Client: The site on the copper chaperone PCu(A)C from Rhodovibrio mixes exposed strand backbone, hydrophobic side chains and charges. How can a small binder cover the greasy parts while satisfying the polar groups beside them?

The target is: MLKKFIIAAALTLAALAPASAHHEGEVTAKHGIKVSHGWTVATASMSDGIEVYMTMWNEGETTDKLVGAELPFADDAVIQAQSISEDGELEMRDLKAVNLKPGQAITMHPQGVHLVFNNVQRVLRAGDSFHAHLEFAKAGEVEVEITVMAPDHAKEMM

The starting 66-residue minibinder is: MSRRERGRERRRERESEERQEREKAALAPVLEEKLDRLLRDGGGNPIEIRYIREQLRDLPDLVYKD

Predicted structure:
Amino acid sequence: MLKKFIIAAALTLAALAPASAHHEGEVTAKHGIKVSHGWTVATASMSDGIEVYMTMWNEGETTDKLVGAELPFADDAVIQAQSISEDGELEMRDLKAVNLKPGQAITMHPQGVHLVFNNVQRVLRAGDSFHAHLEFAKAGEVEVEITVMAPDHAKEMM
Amino acid sequence: MSRRERGRERRRERESEERQEREKAALAPVLEEKLDRLLRDGGGNPIEIRYIREQLRDLPDLVYKD
Repeated sequence: MLKKFIIAAALTLAALAPASAHHEGEVTAKHGIKVSHGWTVATASMSDGIEVYMTMWNEGETTDKLVGAELPFADDAVIQAQSISEDGELEMRDLKAVNLKPGQAITMHPQGVHLVFNNVQRVLRAGDSFHAHLEFAKAGEVEVEITVMAPDHAKEMM
Repeated sequence: MSRRERGRERRRERESEERQEREKAALAPVLEEKLDRLLRDGGGNPIEIRYIREQLRDLPDLVYKD
């Protein structure tokens, strides 16, 4: 009985790693920047905004920084992260950039760094995919595939 | 780029780095306390726990809008 729980957890992690050929940002990567595991949540209608998440990895030898992101069917991204106010409370703040040091991986999360695209001119249905265009200060434009997840599946990612 | 422009840019970069270090120093203990609460409750979300641990290992350098 307990073995099924452990096996299920291990398979979930392994599924994030297989077939690197399809998720290798290496095809679009420059100066060692890789991006993978892009996802967002399906919308019921055209949305005022969507949150997009991904994993970024700097395999290069110099610090780079994410400075923006674009979609053809929305306004340019706002980069947000959780931060500390002067009063010591957690708050969500807009970012100008996110640094990636050599060897650093940053996994985006609703309670951490993430992208917000507003004025979305497309209904996103579960199983759809699209490409986002990230801008890195040194690597330049890096394209990443974003998978649209059903809301109940997305809750398991939070 | 002129020498004065390079000087101003270097000063802004240094100030940004100092701000980043202050922000990380302020954030780390809040995340540590949140992690401790999740672990004490015994029912904390495993994904949230892993995420906080990953953050504490190497807090990202965030550049805020002015």

Consultant: It begins with two helices against the target and a short strand hydrogen-bonded to the target's backbone. All structures and binding effects here are computed predictions, not measurements. Each design is compared with the parent sequence, the best so far, and its changes are dropped unless it becomes the new parent.

Client: What do V63F and Y64Q do in the binder's strand?

Consultant: Predicted binding is greatly reduced, and no reliable pose emerges. In the parent, V63 pairs its backbone with target K96 and A97, while Y64 hydrogen-bonds to target S83 and lies against R93 and L95. Either change could be responsible.

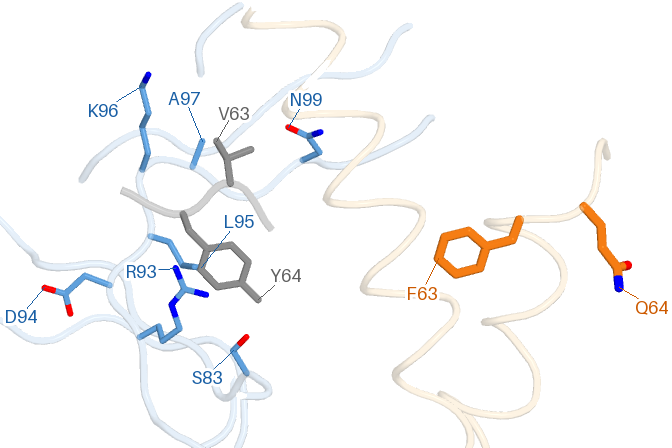
V63F and Y64Q near target S83 and R93 to A97, with old side chains gray, new ones orange and target residues blue. Throughout, dashed lines are the polar contacts of just the one model drawn; the discussion ignores those that don't recur across predictions.

Client: And Y64R alone?

Consultant: It is predicted to bind far worse, with no dependable placement. Arginine removes the flat ring and would bring positive charge near target R93, both plausible costs.

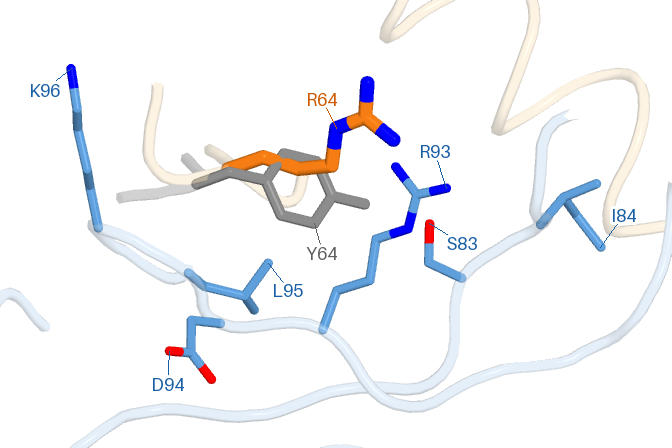
Y64R beside target S83, R93 and L95.

Client: What about E23W, in the first helix, with Y64A?

Consultant: Predicted binding falls sharply, leaving the pose uncertain. Tryptophan cannot keep E23's salt bridge to target R93, and alanine is probably too small to cover target L95. Their effects cannot be separated.

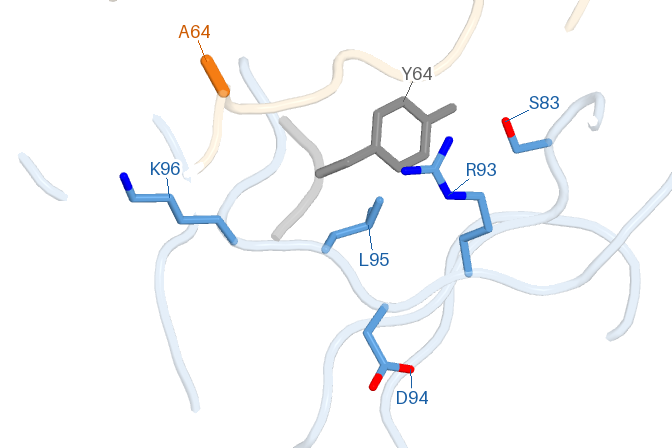
Y64A with target S83, R93 and L95.

Client: How does E23L fare?

Consultant: It is predicted to bind better and becomes the parent sequence. Leucine trades the salt bridge for packing against target S83 and I84. Binder R22 also reaches target I84 and the S85 backbone, while binder L27 moves from I84 to L90. Hydrophobic contact may help, but so may this rearrangement.

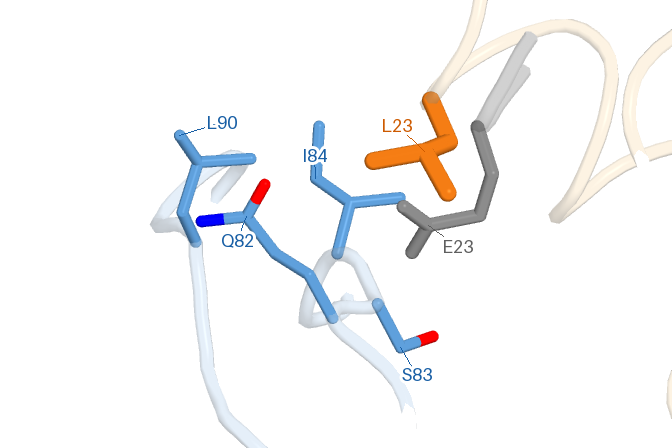
E23L near target S83 and I84.

Client: What happens with R50Q, in the second helix, plus Y64W?

Consultant: Predicted binding is much reduced, without a trustworthy pose. R50 only grazes target T55, W57 and T107 in the parent. Tryptophan keeps an aromatic ring at 64 but is larger and lacks tyrosine's hydroxyl; the paired change prevents blaming it alone.

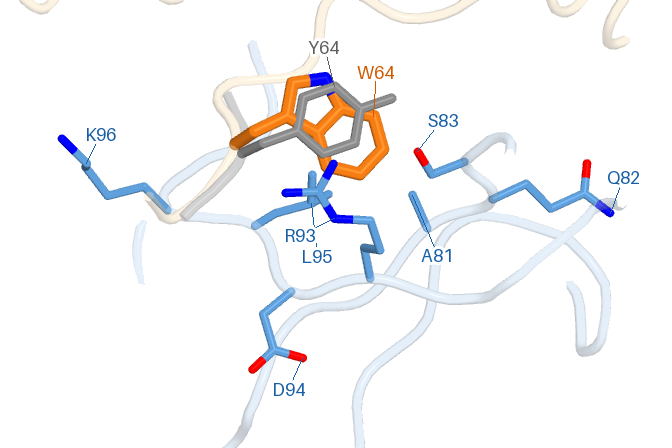
Y64W among target S83, R93 and L95.

Client: And Y51Q in the second helix?

Consultant: This design is predicted to bind far worse and has no settled position. Y51 rests on target T107, H109 and G112 and hydrogen-bonds to the Q111 backbone. Glutamine apparently cannot replace those contacts.

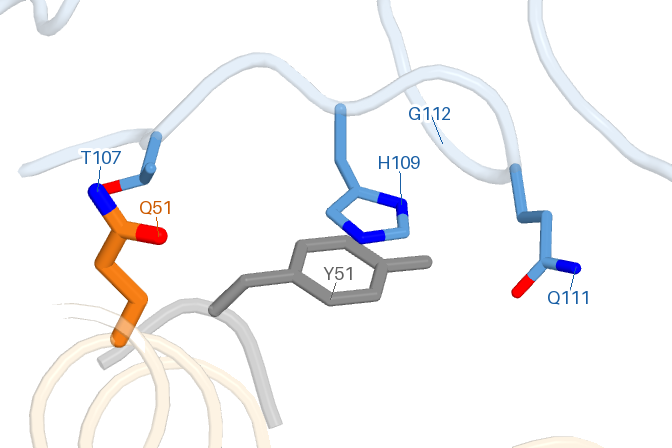
Y51Q facing target T107, H109, Q111 and G112.

Client: Suppose L23K, N45L, Y51R and Y64R come together?

Consultant: Predicted binding drops steeply, and the placement is unresolved. Three packing residues become positively charged, and leucine replaces loop residue N45, which hydrogen-bonds to the backbone of target E156 and M157. Y64R, very damaging by itself, could suffice to explain this.

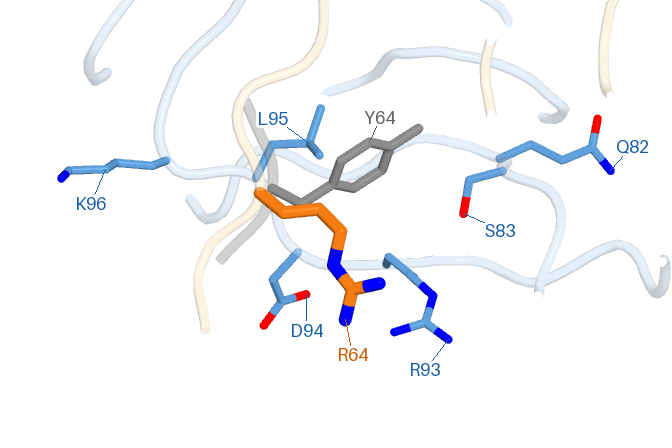
Y64R near target Q82, S83, R93 and L95.

Client: What of L23R with E54A?

Consultant: The pair is predicted to bind worse. Arginine leaves target S83 and I84 and lies against R93, where like charges may repel. In the second helix, alanine loses E54's hydrogen bonds to target T107 and its packing on I106 and T107. Both could contribute.

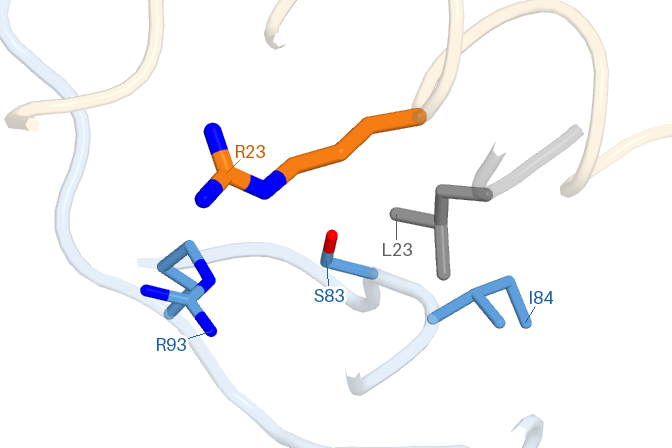
L23R with target S83, I84 and R93.

Client: How about Y51Q with V63T?

Consultant: Predicted binding is greatly reduced, with no convincing pose. Threonine resembles valine in shape and could in principle still pair with target K96 and A97. Since Y51Q alone is so costly, this says little about V63T.

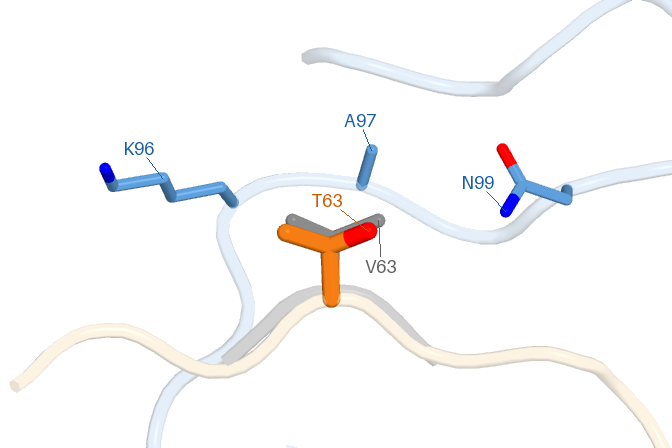
V63T beside target K96, A97 and N99.

Client: What does R50K do?

Consultant: It is predicted to bind much worse, and the model cannot place it reliably. Lysine preserves the charge, and R50's faint contacts with the target do not explain so large a loss.

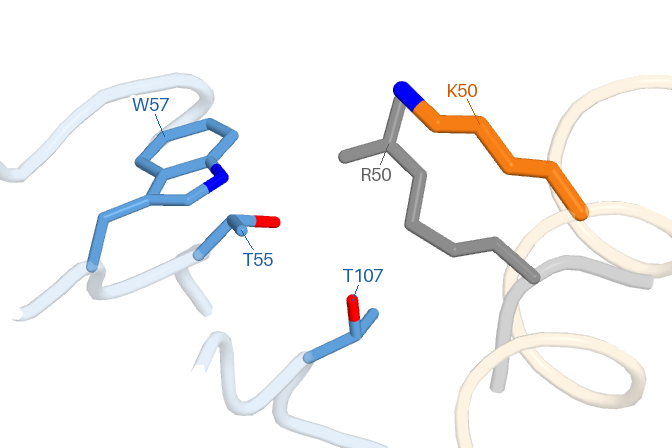
R50K near target T55, W57 and T107.

Client: And L23Q with Y51N?

Consultant: Predicted binding is greatly improved, making this the parent sequence. The pose shifts: Q23 only brushes target S83 and R93, while N51 gives up tyrosine's wider contacts to nestle against target H109, with a hydrogen bond involving backbone. Binder L27, V30 and I47 gain packing on target S83, I84 and M158, respectively, as R22 loses its contacts. Asparagine, shorter than glutamine, may permit better seating, but neither change is tested alone.

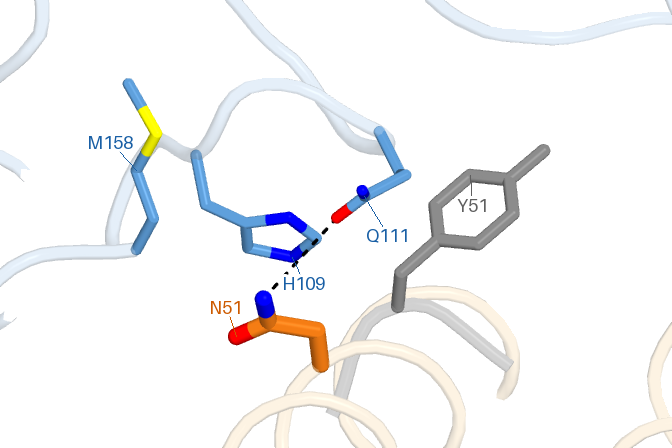
Y51N with target H109, Q111 and M158.

Client: What comes of V30S and L31Q in the first helix?

Consultant: They are predicted to bind far worse, with the pose left in doubt. V30 covers target I84 and L90, whereas L31 scarcely meets target Q82. Making both polar may weaken that hydrophobic patch or the binder's own core.

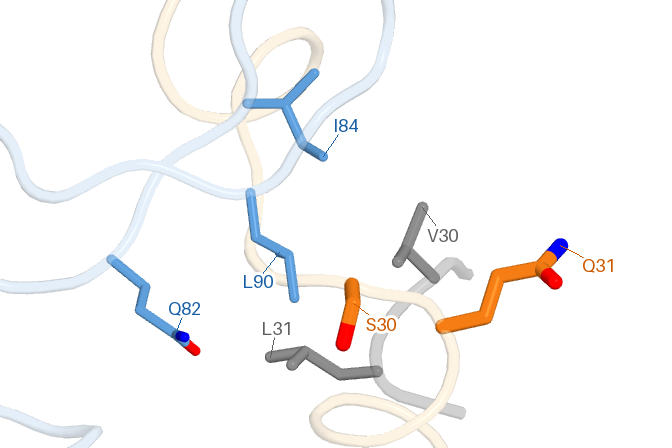
V30S and L31Q near target Q82, I84 and L90.

Client: And L27G?

Consultant: Predicted binding is severely reduced, and no clear pose remains. Glycine removes the side chain lying on target S83 and I84 and tends to destabilize helices, so packing and folding may both suffer.

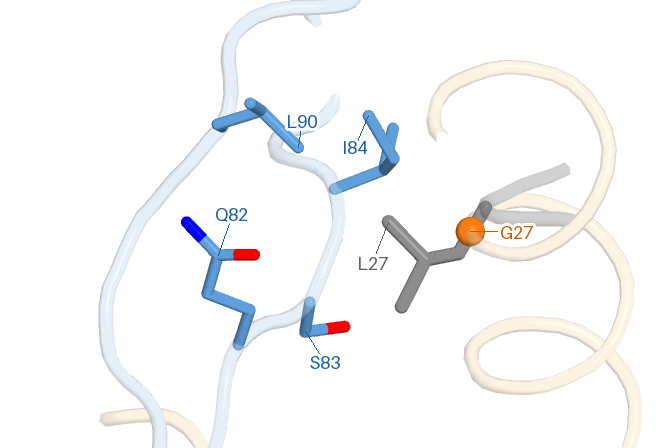
L27G opposite target S83, I84 and L90.

Client: What about E48A, E54F, D61N and K65R together?

Consultant: This design is predicted to bind better and becomes the parent sequence. Position 48 has no steady target contact either way. F54 packs against target T107 and H109, which glutamate hardly reaches in the previous parent. N61 loses the salt bridge to target K101 but adds a hydrogen bond to the N99 backbone and packing on I106. Terminal R65 trades packing on target L95 and K96 for a hydrogen bond to the L95 backbone. Binder Q23 and R57 also gain hydrogen bonds to target R93 and the A105 backbone, respectively. No single change can claim the credit.

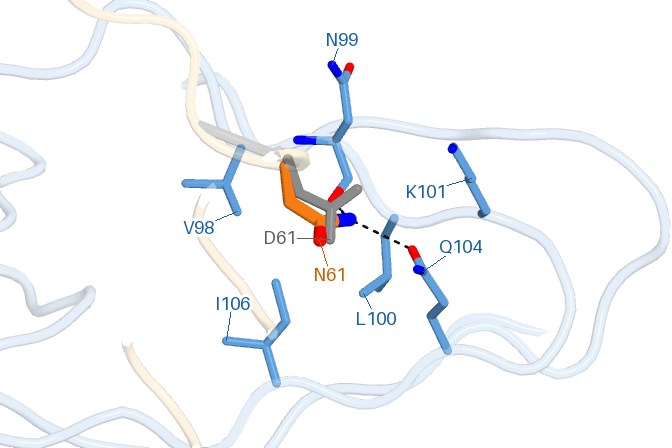
D61N among target N99, K101, Q104 and I106.

Client: How does E21A compare?

Consultant: Predicted binding is essentially unchanged, so the parent stays. Neither side chain at this first-helix position makes lasting contact with the target.

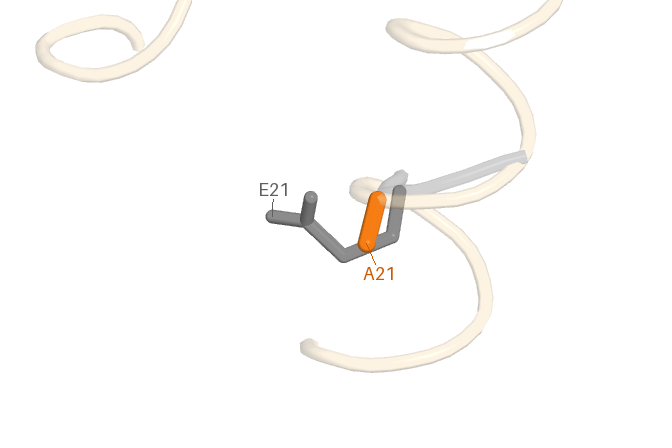
E21A, with no target residue close enough to draw.

Client: And E5T, E21A, Q23E and F54A?

Consultant: Predicted binding is about the same, and the parent is retained. Positions 5 and 21 make no steady target contact. E23 turns the hydrogen bond with target R93 into a salt bridge, while A54 loses most of the ring's packing on target T107 and H109. These effects may cancel, or both may be small.

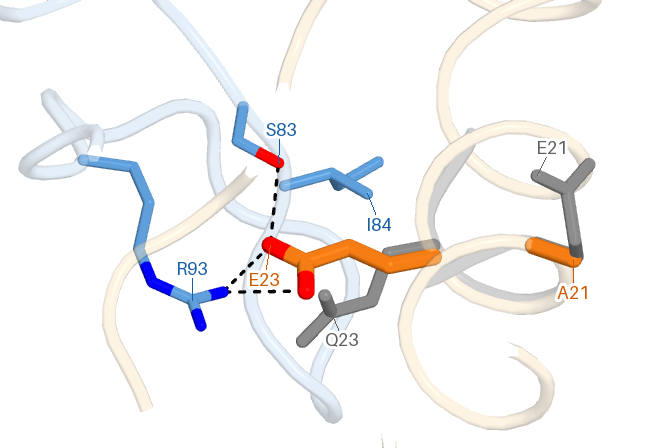
Q23E and E21A, with target S83, I84 and R93.

Client: What follows from L27W with V63F?

Consultant: The design is predicted to bind far worse and lacks a credible pose. Large rings might crowd target S83 and I84 at position 27, or disturb pairing with target K96 and A97 at 63. Both designs containing V63F fare badly, but neither isolates it.

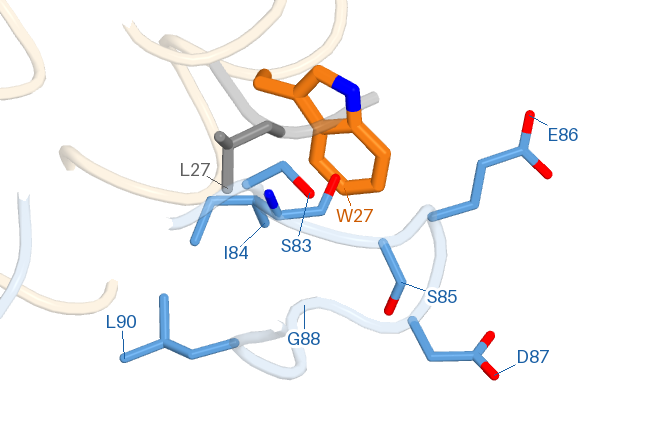
L27W beside target S83, I84 and L90.

Client: And K34F, Q55N, D58N and R65A?

Consultant: Predicted binding is much reduced. F34 loses lysine's marginal contact with target L90. N55 keeps the hydrogen bond to target Q82 but no longer reaches H109 or Q111, and N58 loosens against target I106. A65 still pairs with target D94 but loses hydrogen bonds to R93 and L95. The losses may add up.

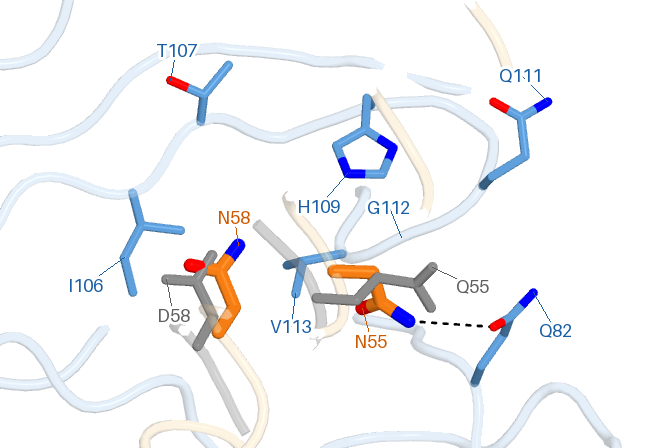
Q55N and D58N near target Q82, I106, H109 and Q111.

Client: Which design is best overall?

Consultant: The one carrying E23Q, E48A, Y51N, E54F, D61N and K65R relative to the start. It is predicted to bind far better than the starting design, with a confidently modelled interface.

Its sequence is: MSRRERGRERRRERESEERQERQKAALAPVLEEKLDRLLRDGGGNPIAIRNIRFQLRDLPNLVYRD

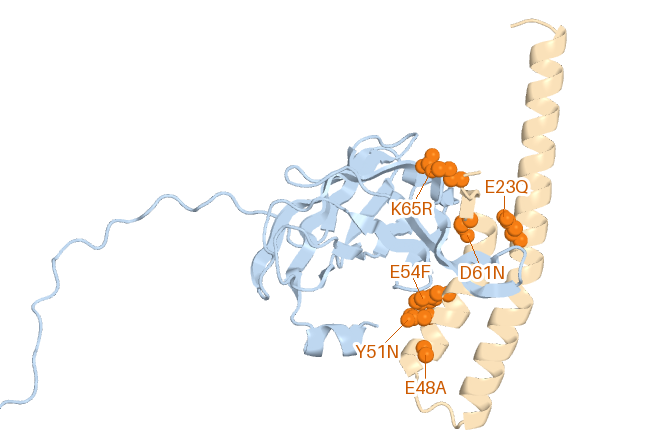
The final complex, target pale blue and binder pale orange, with side chains that differ from the start as orange spheres.

Client: So what does this target want from a binder?

Consultant: The predictions favor backbone pairing from binder positions 61, 63 and 65 to target N99, K96, A97 and D94, with valine at 63 and tyrosine at 64 covering target S83, R93 and L95. They favor medium-sized hydrophobic residues on the first helix, especially L27 against target S83 and I84, and probably V30. Near target R93, position 23 accommodates glutamine, glutamate or leucine, with glutamine favored in combination with N51 against target H109. The best design also uses Q55 to span target Q82, H109 and Q111, and I47 to cover M158; its ring at 54 appears less essential.

The predictions argue against replacing Y64, glycine at 27, glutamine at 51 and even lysine in place of R50. On evidence from combined changes only, they also discourage positive charge at 23, large rings at 27 and 63, polar residues at 30 and 31, and shortening the side chains at 55 and 65.